The target is the ribonuclease P protein component from Thermodesulfobacteriota.

Target sequence: MSFAVSLSFPKELKIRTNSEYEEIFGKSKRLSTDHFNILFAPNSLGYPRVGLVVGKKAVPGAVERNRVKRVLREVFRLNKSLFGSMDVVFVAKKGSEKLDYSLARKEIEEIVRSKLS

Starting binder sequence: DEEAEERFREAKELLKEAREMLKFVREQGAPKELIEQAKHVTNTLDAAVMILEENGPVEEDGGFNKKDYFYIVADRFQKLAEDFNKFVEELEQ

Co-folded model of the target and the binder:
Amino acid sequence: MSFAVSLSFPKELKIRTNSEYEEIFGKSKRLSTDHFNILFAPNSLGYPRVGLVVGKKAVPGAVERNRVKRVLREVFRLNKSLFGSMDVVFVAKKGSEKLDYSLARKEIEEIVRSKLS
Amino acid sequence: DEEAEERFREAKELLKEAREMLKFVREQGAPKELIEQAKHVTNTLDAAVMILEENGPVEEDGGFNKKDYFYIVADRFQKLAEDFNKFVEELEQ
């Protein structure tokens, strides 16, 4: 039985525990863009999962941090096929709050396609 | 947050030590399992340092807690250090 791939954001698509993060990071590879570090590792689930790290040092304002998280969730949600069967963690850099969905998607898609597909 | 700054300092120190252990076990041709253990610990510390350096001490959505993450990685580091010391003792014989 397979879950249908959808544009929703169900709980199973989220990386949920620190033990999961530790395992992912231990075997992950890192890609760096102007506004993000992206850590990713294969999983055996048949669908991608996502973690978001948007901290106060990178993005000082709380409203802006929530906006960056929403943008990244949308990039992930609307482009699940880009990530395949990978666990992916987005880590925001300084300046990431300046990107809208289109700019963030373009930046992420370009680096991911060059290294993952 | 003072606690987060302390963890950042500790993470950087452990990362330096993990890199030294990884270099050593590779150079000495250690068992594959020890080399992979050292790589794993180095990767998790590298991620910790990058996150703390760029993002600082902030609770995150989705279950990532920098404090709890560091404790998990520190435990893994301790186990690596024990296995490393056994390897070094074997070489000295």
């Amino acid at each position: 039985m397979s879950f249908a791939v959808s544009l929703s954001f169900p709980k199973e698509l989220k990386i949920r525990t620190n033990s999961e993060y530790e395992e992912i990071f231990g075997k992950s590879k890192r890609l760096s863009t102007d506004h993000f570090n992206i850590l990713f590792a294969p999983n055996s689930l048949g669908y991608p999962r996502v973690g978001l790290v948007v901290g106060k040092k990178a993005v000082p304002g709380a409203v802006e941090r929530n906006r960056v998280k929403r943008v990244l969730r949308e990039v992930f949600r609307l482009n699940k096929s880009l990530f395949g069967s990978m666990d992916v963690v987005f880590v925001a850099k300084k300046g990431s709050e300046k990107l809208d969905y289109s700019l963030a998607r373009k930046e992420i898609e370009e680096i991911v396609r060059s290294k993952l597909s | 947050d003072e606690e987060a700054e302390e963890r950042f300092r500790e993470a950087k120190e452990l990362l330096k030590e993990a890199r030294e252990m990884l270099k050593f076990v590779r150079e000495q041709g250690a068992p594959k399992e020890l080399i992979e253990q050292a790589k794993h610990v180095t990767n998790t510390l590298d991620a910790a340092v990058m996150i703390l350096e760029e993002n600082g001490p902030v609770e995150e959505d989705g279950g990532f807690n920098k404090k709890d993450y560091f404790y998990i990685v520190a435990d893994r580091f301790q186990k690596l250090a024990e296995d490393f010391n056994k390897f070094v003792e074997e070489l000295e014989q």

Every structure and outcome here is computed, with nothing measured in a lab.

The first trial concerns Met50Asp, and predicted binding worsens sharply. In the binder's second helix, Met50 rests against the target's Arg30, Asn37 and Val91, whereas aspartate only grazes Arg30. Its charge might seem to suit arginine, but the site probably needs a longer, nonpolar side chain. The starting design stays.

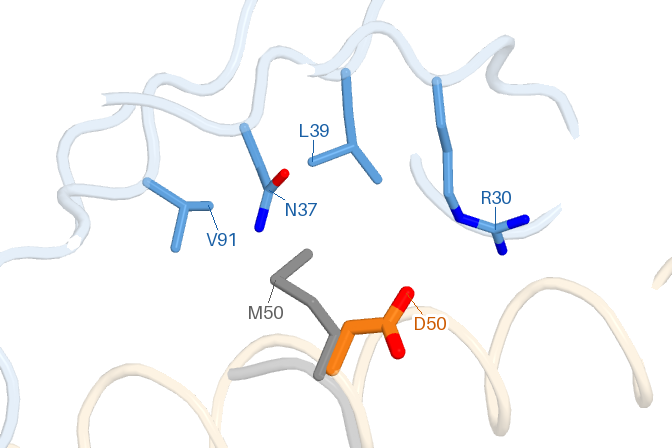
Met50Asp, with the old side chain in gray, the new one in orange, and the target's Arg30, Asn37, Leu39 and Val91 in blue. Here and below, any dashes link polar atoms that lie close in one sampled model; the text counts only contacts that most of the models share.

The Asn43Ala/Glu53Asn/Glu54Gln/Glu60Gln variant is predicted to bind far less tightly than the best design so far. In the second helix, Ala43 loses a hydrogen bond to the backbone of target Gly26, and Gln54 loses those to target Asn37 and Ala58, though Asn53 still bonds to target Lys57. In the following loop, Gln60 gives up a salt bridge to target Lys69. Any of these losses could matter, and the edits are dropped.

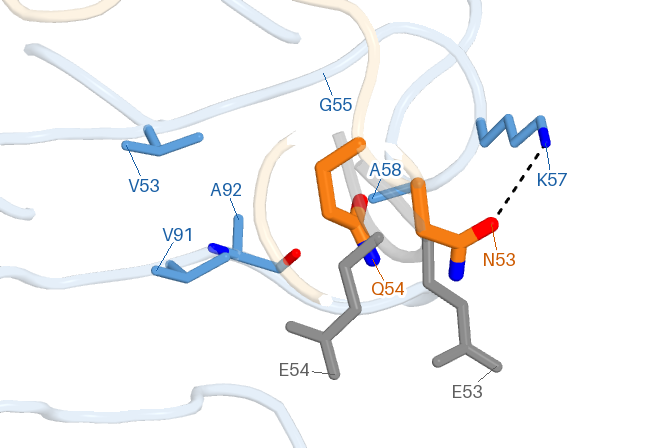
Glu54Gln and Glu53Asn near target Gly55, Lys57, Ala58 and Ala92, with the old binder laid onto the new pose.

With Asn43Tyr/Thr44Ala/Gly63Lys/Arg76Tyr, predicted binding goes down steeply. Tyr43 loses the bond to target Gly26, and Ala44 is too short to keep threonine's fit against target Glu22 and Phe25. In the loop, the backbone at position 63 switches its bond from target Asn18 to Arg16. In the third helix, uncharged Tyr76 forfeits salt bridges to target Glu22 and Glu23. Losses on both helices plausibly add up, and the set is discarded.

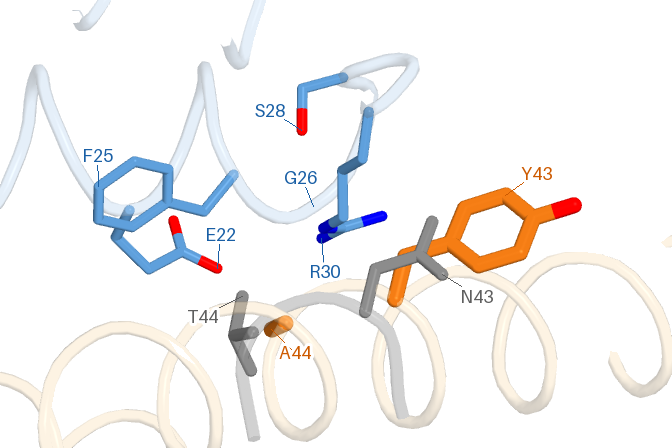
Asn43Tyr and Thr44Ala beside target Glu22, Phe25, Gly26, Ser28 and Arg30.

Under Met50Leu/Phe64Met, the modelled interface becomes neither stronger nor weaker. Leu50 keeps the target's Arg30 and Asn37 and trades Val91 for Leu39, while Met64, in the loop, covers target Tyr21 and Phe25 as phenylalanine did. Both sites seem to accept another sizeable hydrophobic residue. With no gain, the starting design stays.

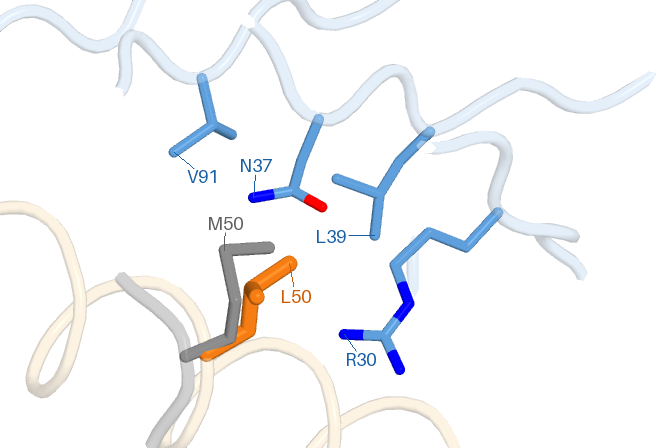
Met50Leu among target Arg30, Asn37, Leu39 and Val91.

The next edits are Met50Arg/Val58Thr/Glu60Gln/Phe64Leu, and predicted binding worsens greatly. The variant has no reliable placement on the target, so its contacts cannot be read. Arg50 would bring positive charge close to target Arg30, and Gln60 could not form the salt bridge to target Lys69, but these are only possible causes. None of the edits is kept.

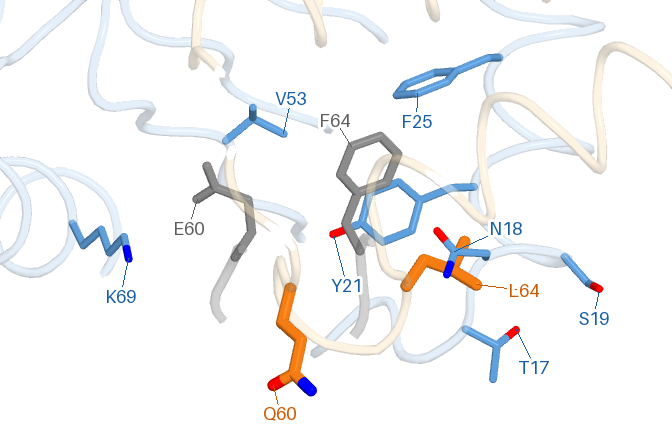
Phe64Leu and Glu60Gln near target Tyr21, Phe25, Val53 and Lys69, with the variant laid onto the earlier design's pose.

The Val58His variant is expected to bind more tightly than the best design so far. In the binder's loop, valine only brushes target Gly55, whereas histidine lies against target Lys56. The ring probably offers a useful surface to the lysine's long chain. His58 is carried forward.

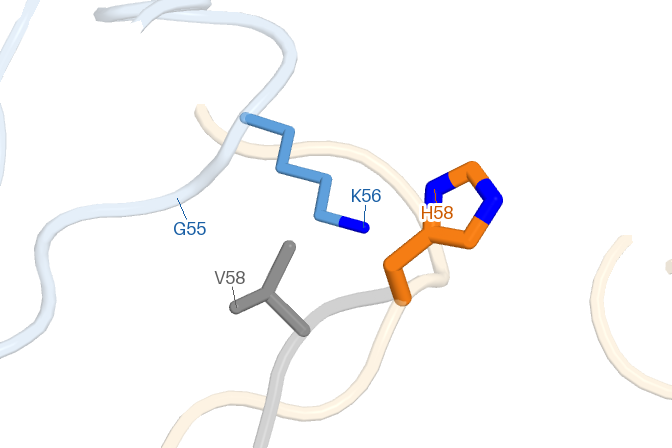
Val58His beside target Gly55 and Lys56.

With His58Trp, predicted binding goes down. Tryptophan loses histidine's contact with target Lys56 and finds no lasting replacement. Its larger double ring may fit this spot poorly, so added bulk alone seems not to be what helps. His58 stays.

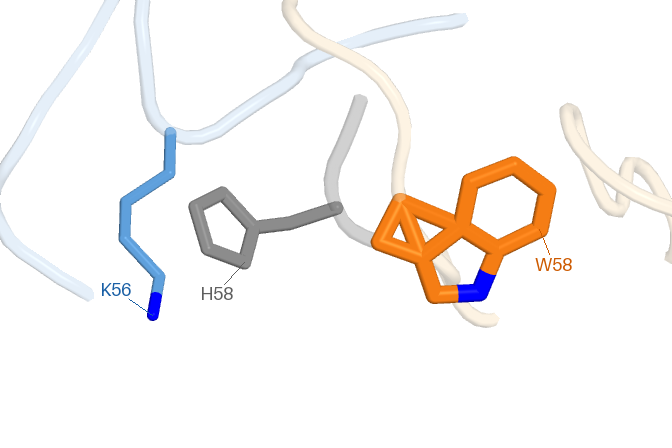
His58Trp near target Lys56.

Under Thr44Ser/Ala74Val, the modelled interface becomes stronger. Ser44 gives up threonine's contact with target Phe25 but hydrogen-bonds to target Glu22 and to the backbones of Glu22 and Gly26. Without the methyl group, the hydroxyl may reach these partners more easily. Binder Asp61 also gains a backbone bond to target Lys69. Val74, in the third helix, stays off the target, yet an indirect contribution cannot be excluded. Both edits are carried forward.

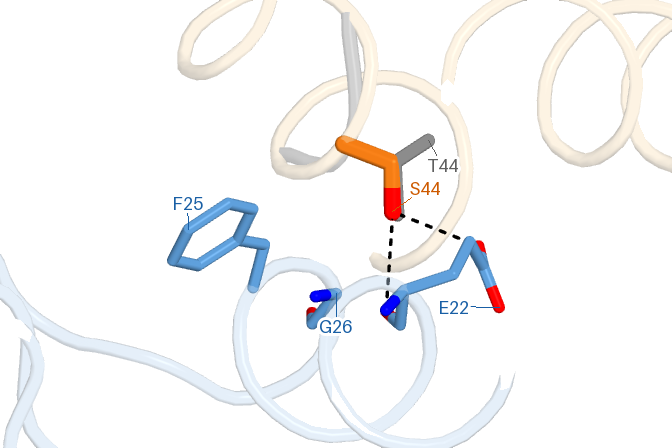
Thr44Ser beside target Glu22, Phe25 and Gly26.

The following trial tests His40Tyr/Glu53Lys/Glu54Leu/Tyr69Glu, and predicted binding worsens sharply. No dependable complex emerges. Beforehand, His40 in the second helix bonds to target Glu22, and Tyr69 in the third covers target Tyr21, Glu22 and Phe25. Glu69 would put negative charge near Glu22, and Lys53 positive charge near target Lys57, so repulsion is a plausible but untested cause. The edits are dropped.

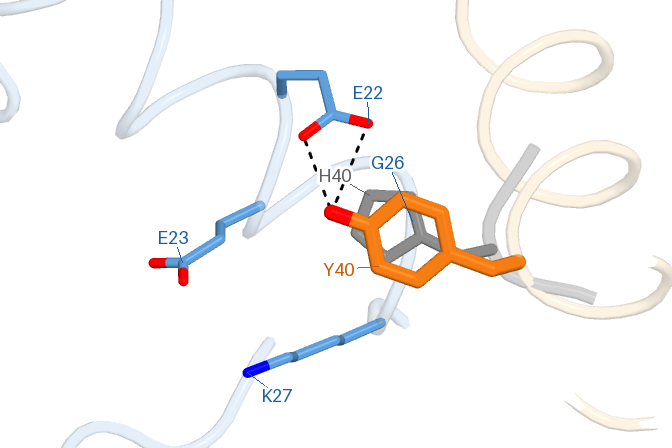
His40Tyr beside target Glu22, Glu23, Gly26 and Lys27.

The Ser44Val/Glu60Asp variant is predicted to bind less tightly than the best design so far. Valine touches target Glu22 and Phe25, much as threonine did, but has no hydroxyl to make serine's hydrogen bonds. Asp60 keeps its bond to the backbone of target Lys56 while losing touch with Val54. The missing hydroxyl is the likelier cause, though it is not isolated. Ser44 and Glu60 stay.

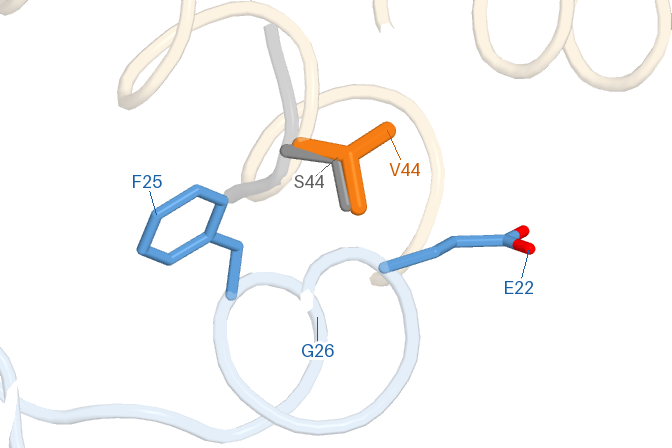
Ser44Val beside target Glu22, Phe25 and Gly26.

With Met50Leu/Leu52Ile/Val73Glu/Arg76Pro, predicted binding falls a long way. Leu50 misses the target's Leu39 and Val91, and nearby Ile52 has no lasting contact. Glu73 places a like charge by target Glu22, while Pro76 removes the salt bridges to Glu22 and Glu23 and may distort the third helix. Ser44 loses hydrogen bonds too. Since Leu50 was tolerated earlier, the third-helix edits are the stronger suspects. The set is discarded.

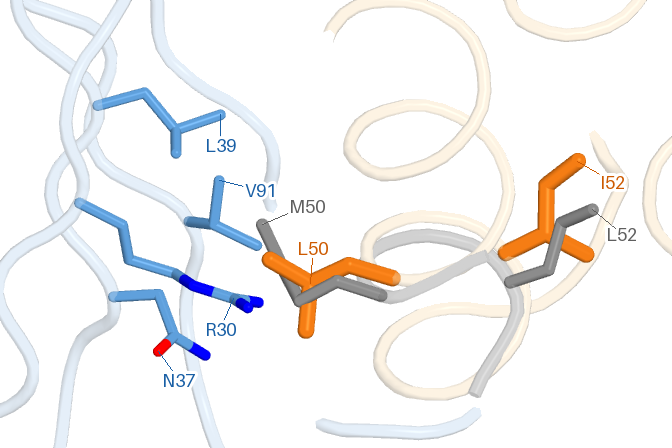
Met50Leu and Leu52Ile, with target Arg30, Asn37, Leu39 and Val91.

Under Glu60Asp/Asp68Lys, the modelled interface is about as strong as before. The shorter Asp60 now only skims target Val54 and Gly55 and loses the bond to Lys56. In the third helix, Lys68 reaches target Asn18, which aspartate hardly met. A loss and a gain may cancel, or both may be minor. Neither edit is adopted here.

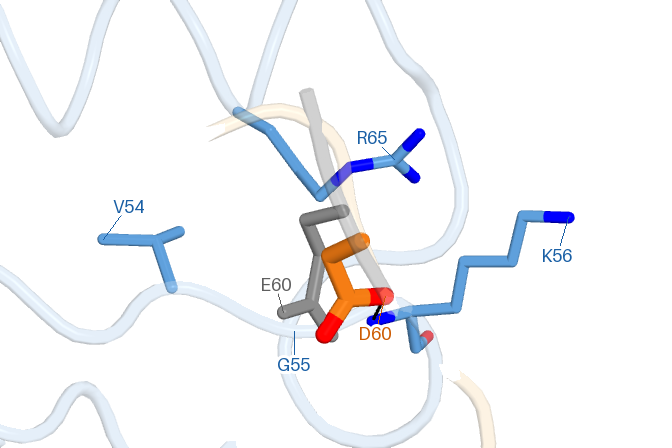
Glu60Asp near target Val54, Gly55, Lys56 and Arg65.

The edits in this trial are Asn55Asp/Phe64Val, and predicted binding worsens greatly. At the end of the second helix, Asn55 bonds to the backbones of target Gly55, Lys57 and Ala92. Aspartate, lacking the amide's hydrogen-bond donor, loses all of these. The smaller Val64 keeps target Tyr21 but no longer reaches Phe25 or Val53. New salt bridges elsewhere apparently cannot compensate, and both edits are dropped.

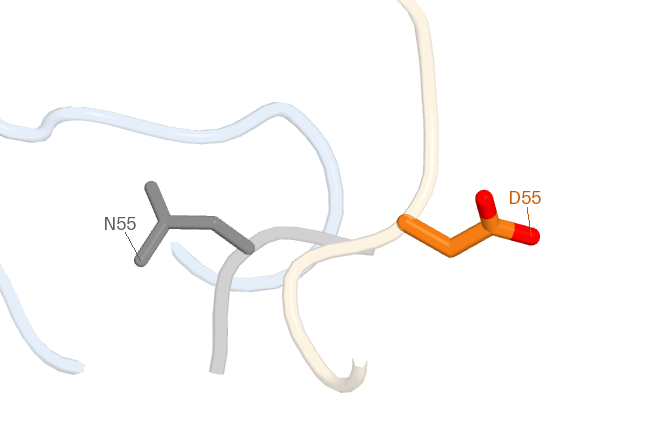
Asn55Asp, with the old binder laid onto the new pose and no target residue close enough to be drawn.

The Glu54Ala variant is predicted to bind far less tightly than the best design so far. The local contacts do not explain this: Ala54 keeps the backbone bond to target Ala58 and adds one to Lys57. However, binder Asn55 loses its bonds to target Lys57 and Ala92, and binder Ile51 leaves target Val91. Glutamate may help hold this helix end in position against a lysine-rich stretch of the target. Glu54 stays.

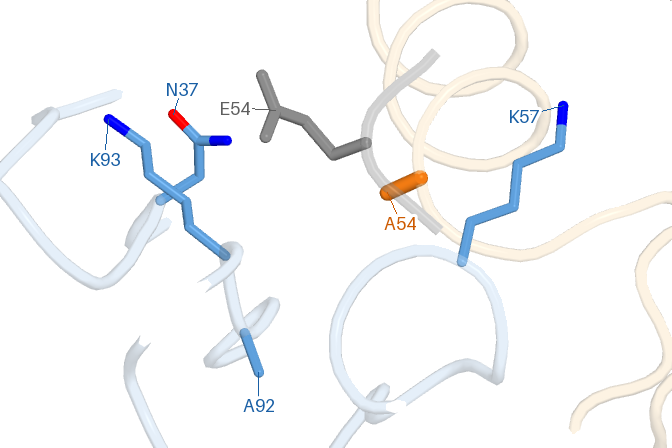
Glu54Ala near target Asn37, Lys57, Ala92 and Lys93.

With Asn43Asp/Asn55Leu, predicted binding drops steeply. Asp43 still touches target Gly26 but no longer bonds to its backbone. Leu55 lies against target Val53, Val54 and Gly55, without any of asparagine's hydrogen bonds. Both edits remove an amide that can donate to backbone carbonyls, and nonpolar contact seems a poor substitute. Both asparagines stay.

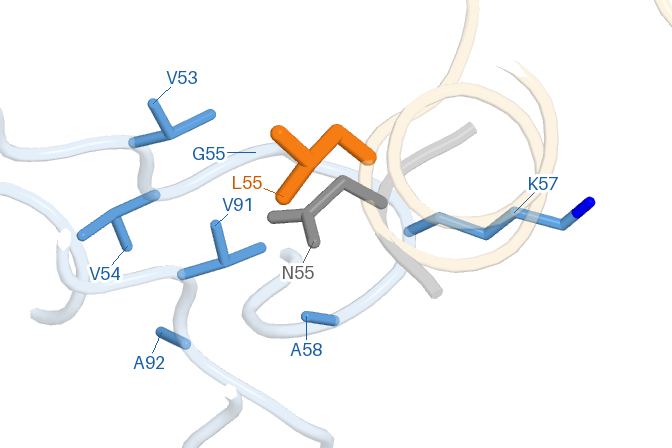
Asn55Leu near target Val53, Val54, Gly55, Lys57 and Ala92.

Under Met21Leu/Gly63Asp/Asp68Lys/Ala81Leu, the modelled interface becomes stronger. Gly63 has no lasting contact by this stage, whereas Asp63 rests against target Arg16, where negative charge should be welcome. Lys68 again reaches target Asn18. Leu21 in the first helix and Leu81 in the third stay off the target, though they could steady the fold. The credit cannot be divided, and all four edits are carried forward.

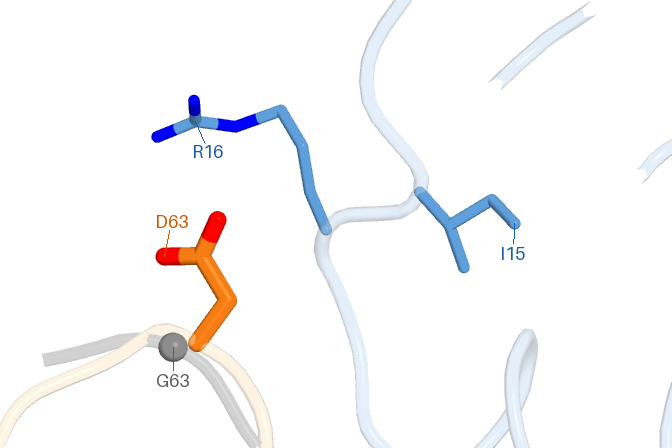
Gly63Asp beside target Ile15 and Arg16.

The next edit is Arg76Lys, and predicted binding holds. Lysine preserves the contact with target Glu22 and the salt bridges to Glu22 and Glu23. A long, positive side chain seems to be enough here, whatever the shape of its tip. Arg76 stays.

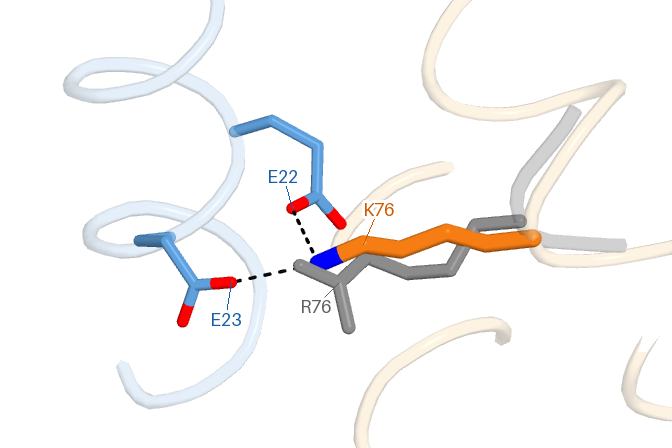
Arg76Lys beside target Glu22 and Glu23.

The Asp46Phe/Asp63Leu variant is expected to bind much less tightly than the best design so far. In the second helix, Phe46 loses aspartate's salt bridge to target Arg30 and finds no other partner. Leu63 still touches target Arg16, but without a complementary charge. The binder shifts, and its Met50 leaves target Arg30, Asn37 and Leu39 for Phe25. The salt bridge may help set the helix's position, though either edit could be responsible. Both are dropped.

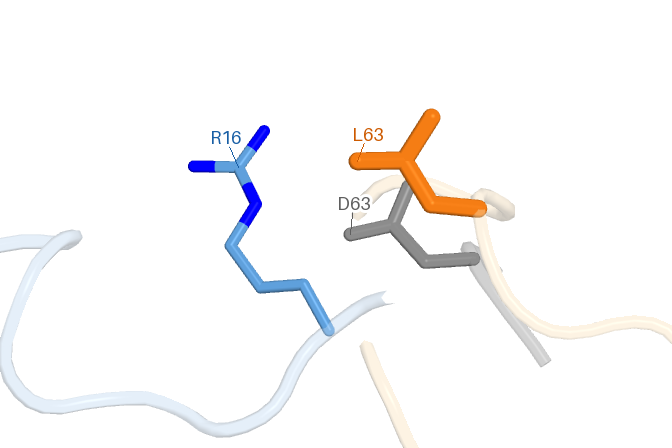
Asp63Leu near target Arg16, with the old binder laid onto the new pose.

The best design overall carries Met21Leu/Thr44Ser/Val58His/Gly63Asp/Asp68Lys/Ala74Val/Ala81Leu. Its interface is modelled with confidence, and it is predicted to bind far better than the starting design.

Final binder sequence: DEEAEERFREAKELLKEARELLKFVREQGAPKELIEQAKHVTNSLDAAVMILEENGPHEEDGDFNKKKYFYIVVDRFQKLLEDFNKFVEELEQ

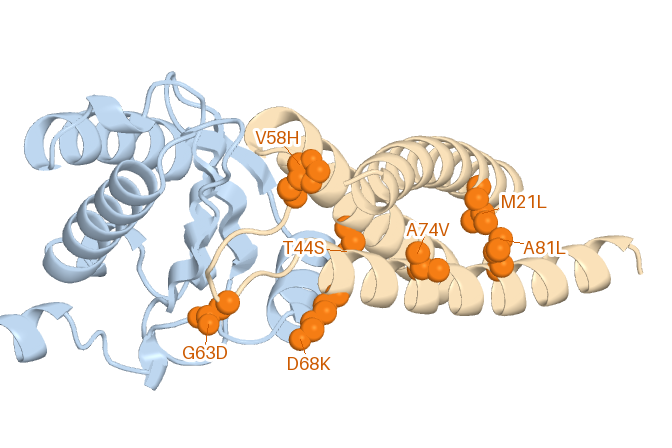
The whole final complex, with the target in pale blue, the binder in pale orange, and side chains that differ from the start as orange spheres.

Against this target, the predictions favor a hydrophobic center. Binder Ala47, Ile51, Phe64 and Tyr69 gather around target Phe25, with the two aromatics also covering Tyr21, while Met50 lies across target Arg30, Asn37, Leu39 and Val91. Positions 50 and 64 suit sizeable nonpolar side chains, with leucine and methionine, respectively, tolerated together.

Around that center, the predictions favor well-placed hydrogen bonds and matching charges. On the binder, that means asparagines at 43 and 55 for the target's backbone, and His40, a small hydroxyl at 44 and arginine or lysine at 76 for the acidic patch at target Glu22 and Glu23. Aspartates at 46 and 63 face target Arg30 and Arg16. Glu54 and His58 are also favored by single edits, although neither has a steady contact in the final model. Most other preferences rest on grouped edits and are less certain.

The predictions argue against charge at binder position 50, tryptophan at 58 and trimming Glu54. More tentatively, they disfavor acidic residues near target Glu22, proline in the third helix, a small residue at 64, and giving up the asparagines' hydrogen bonds.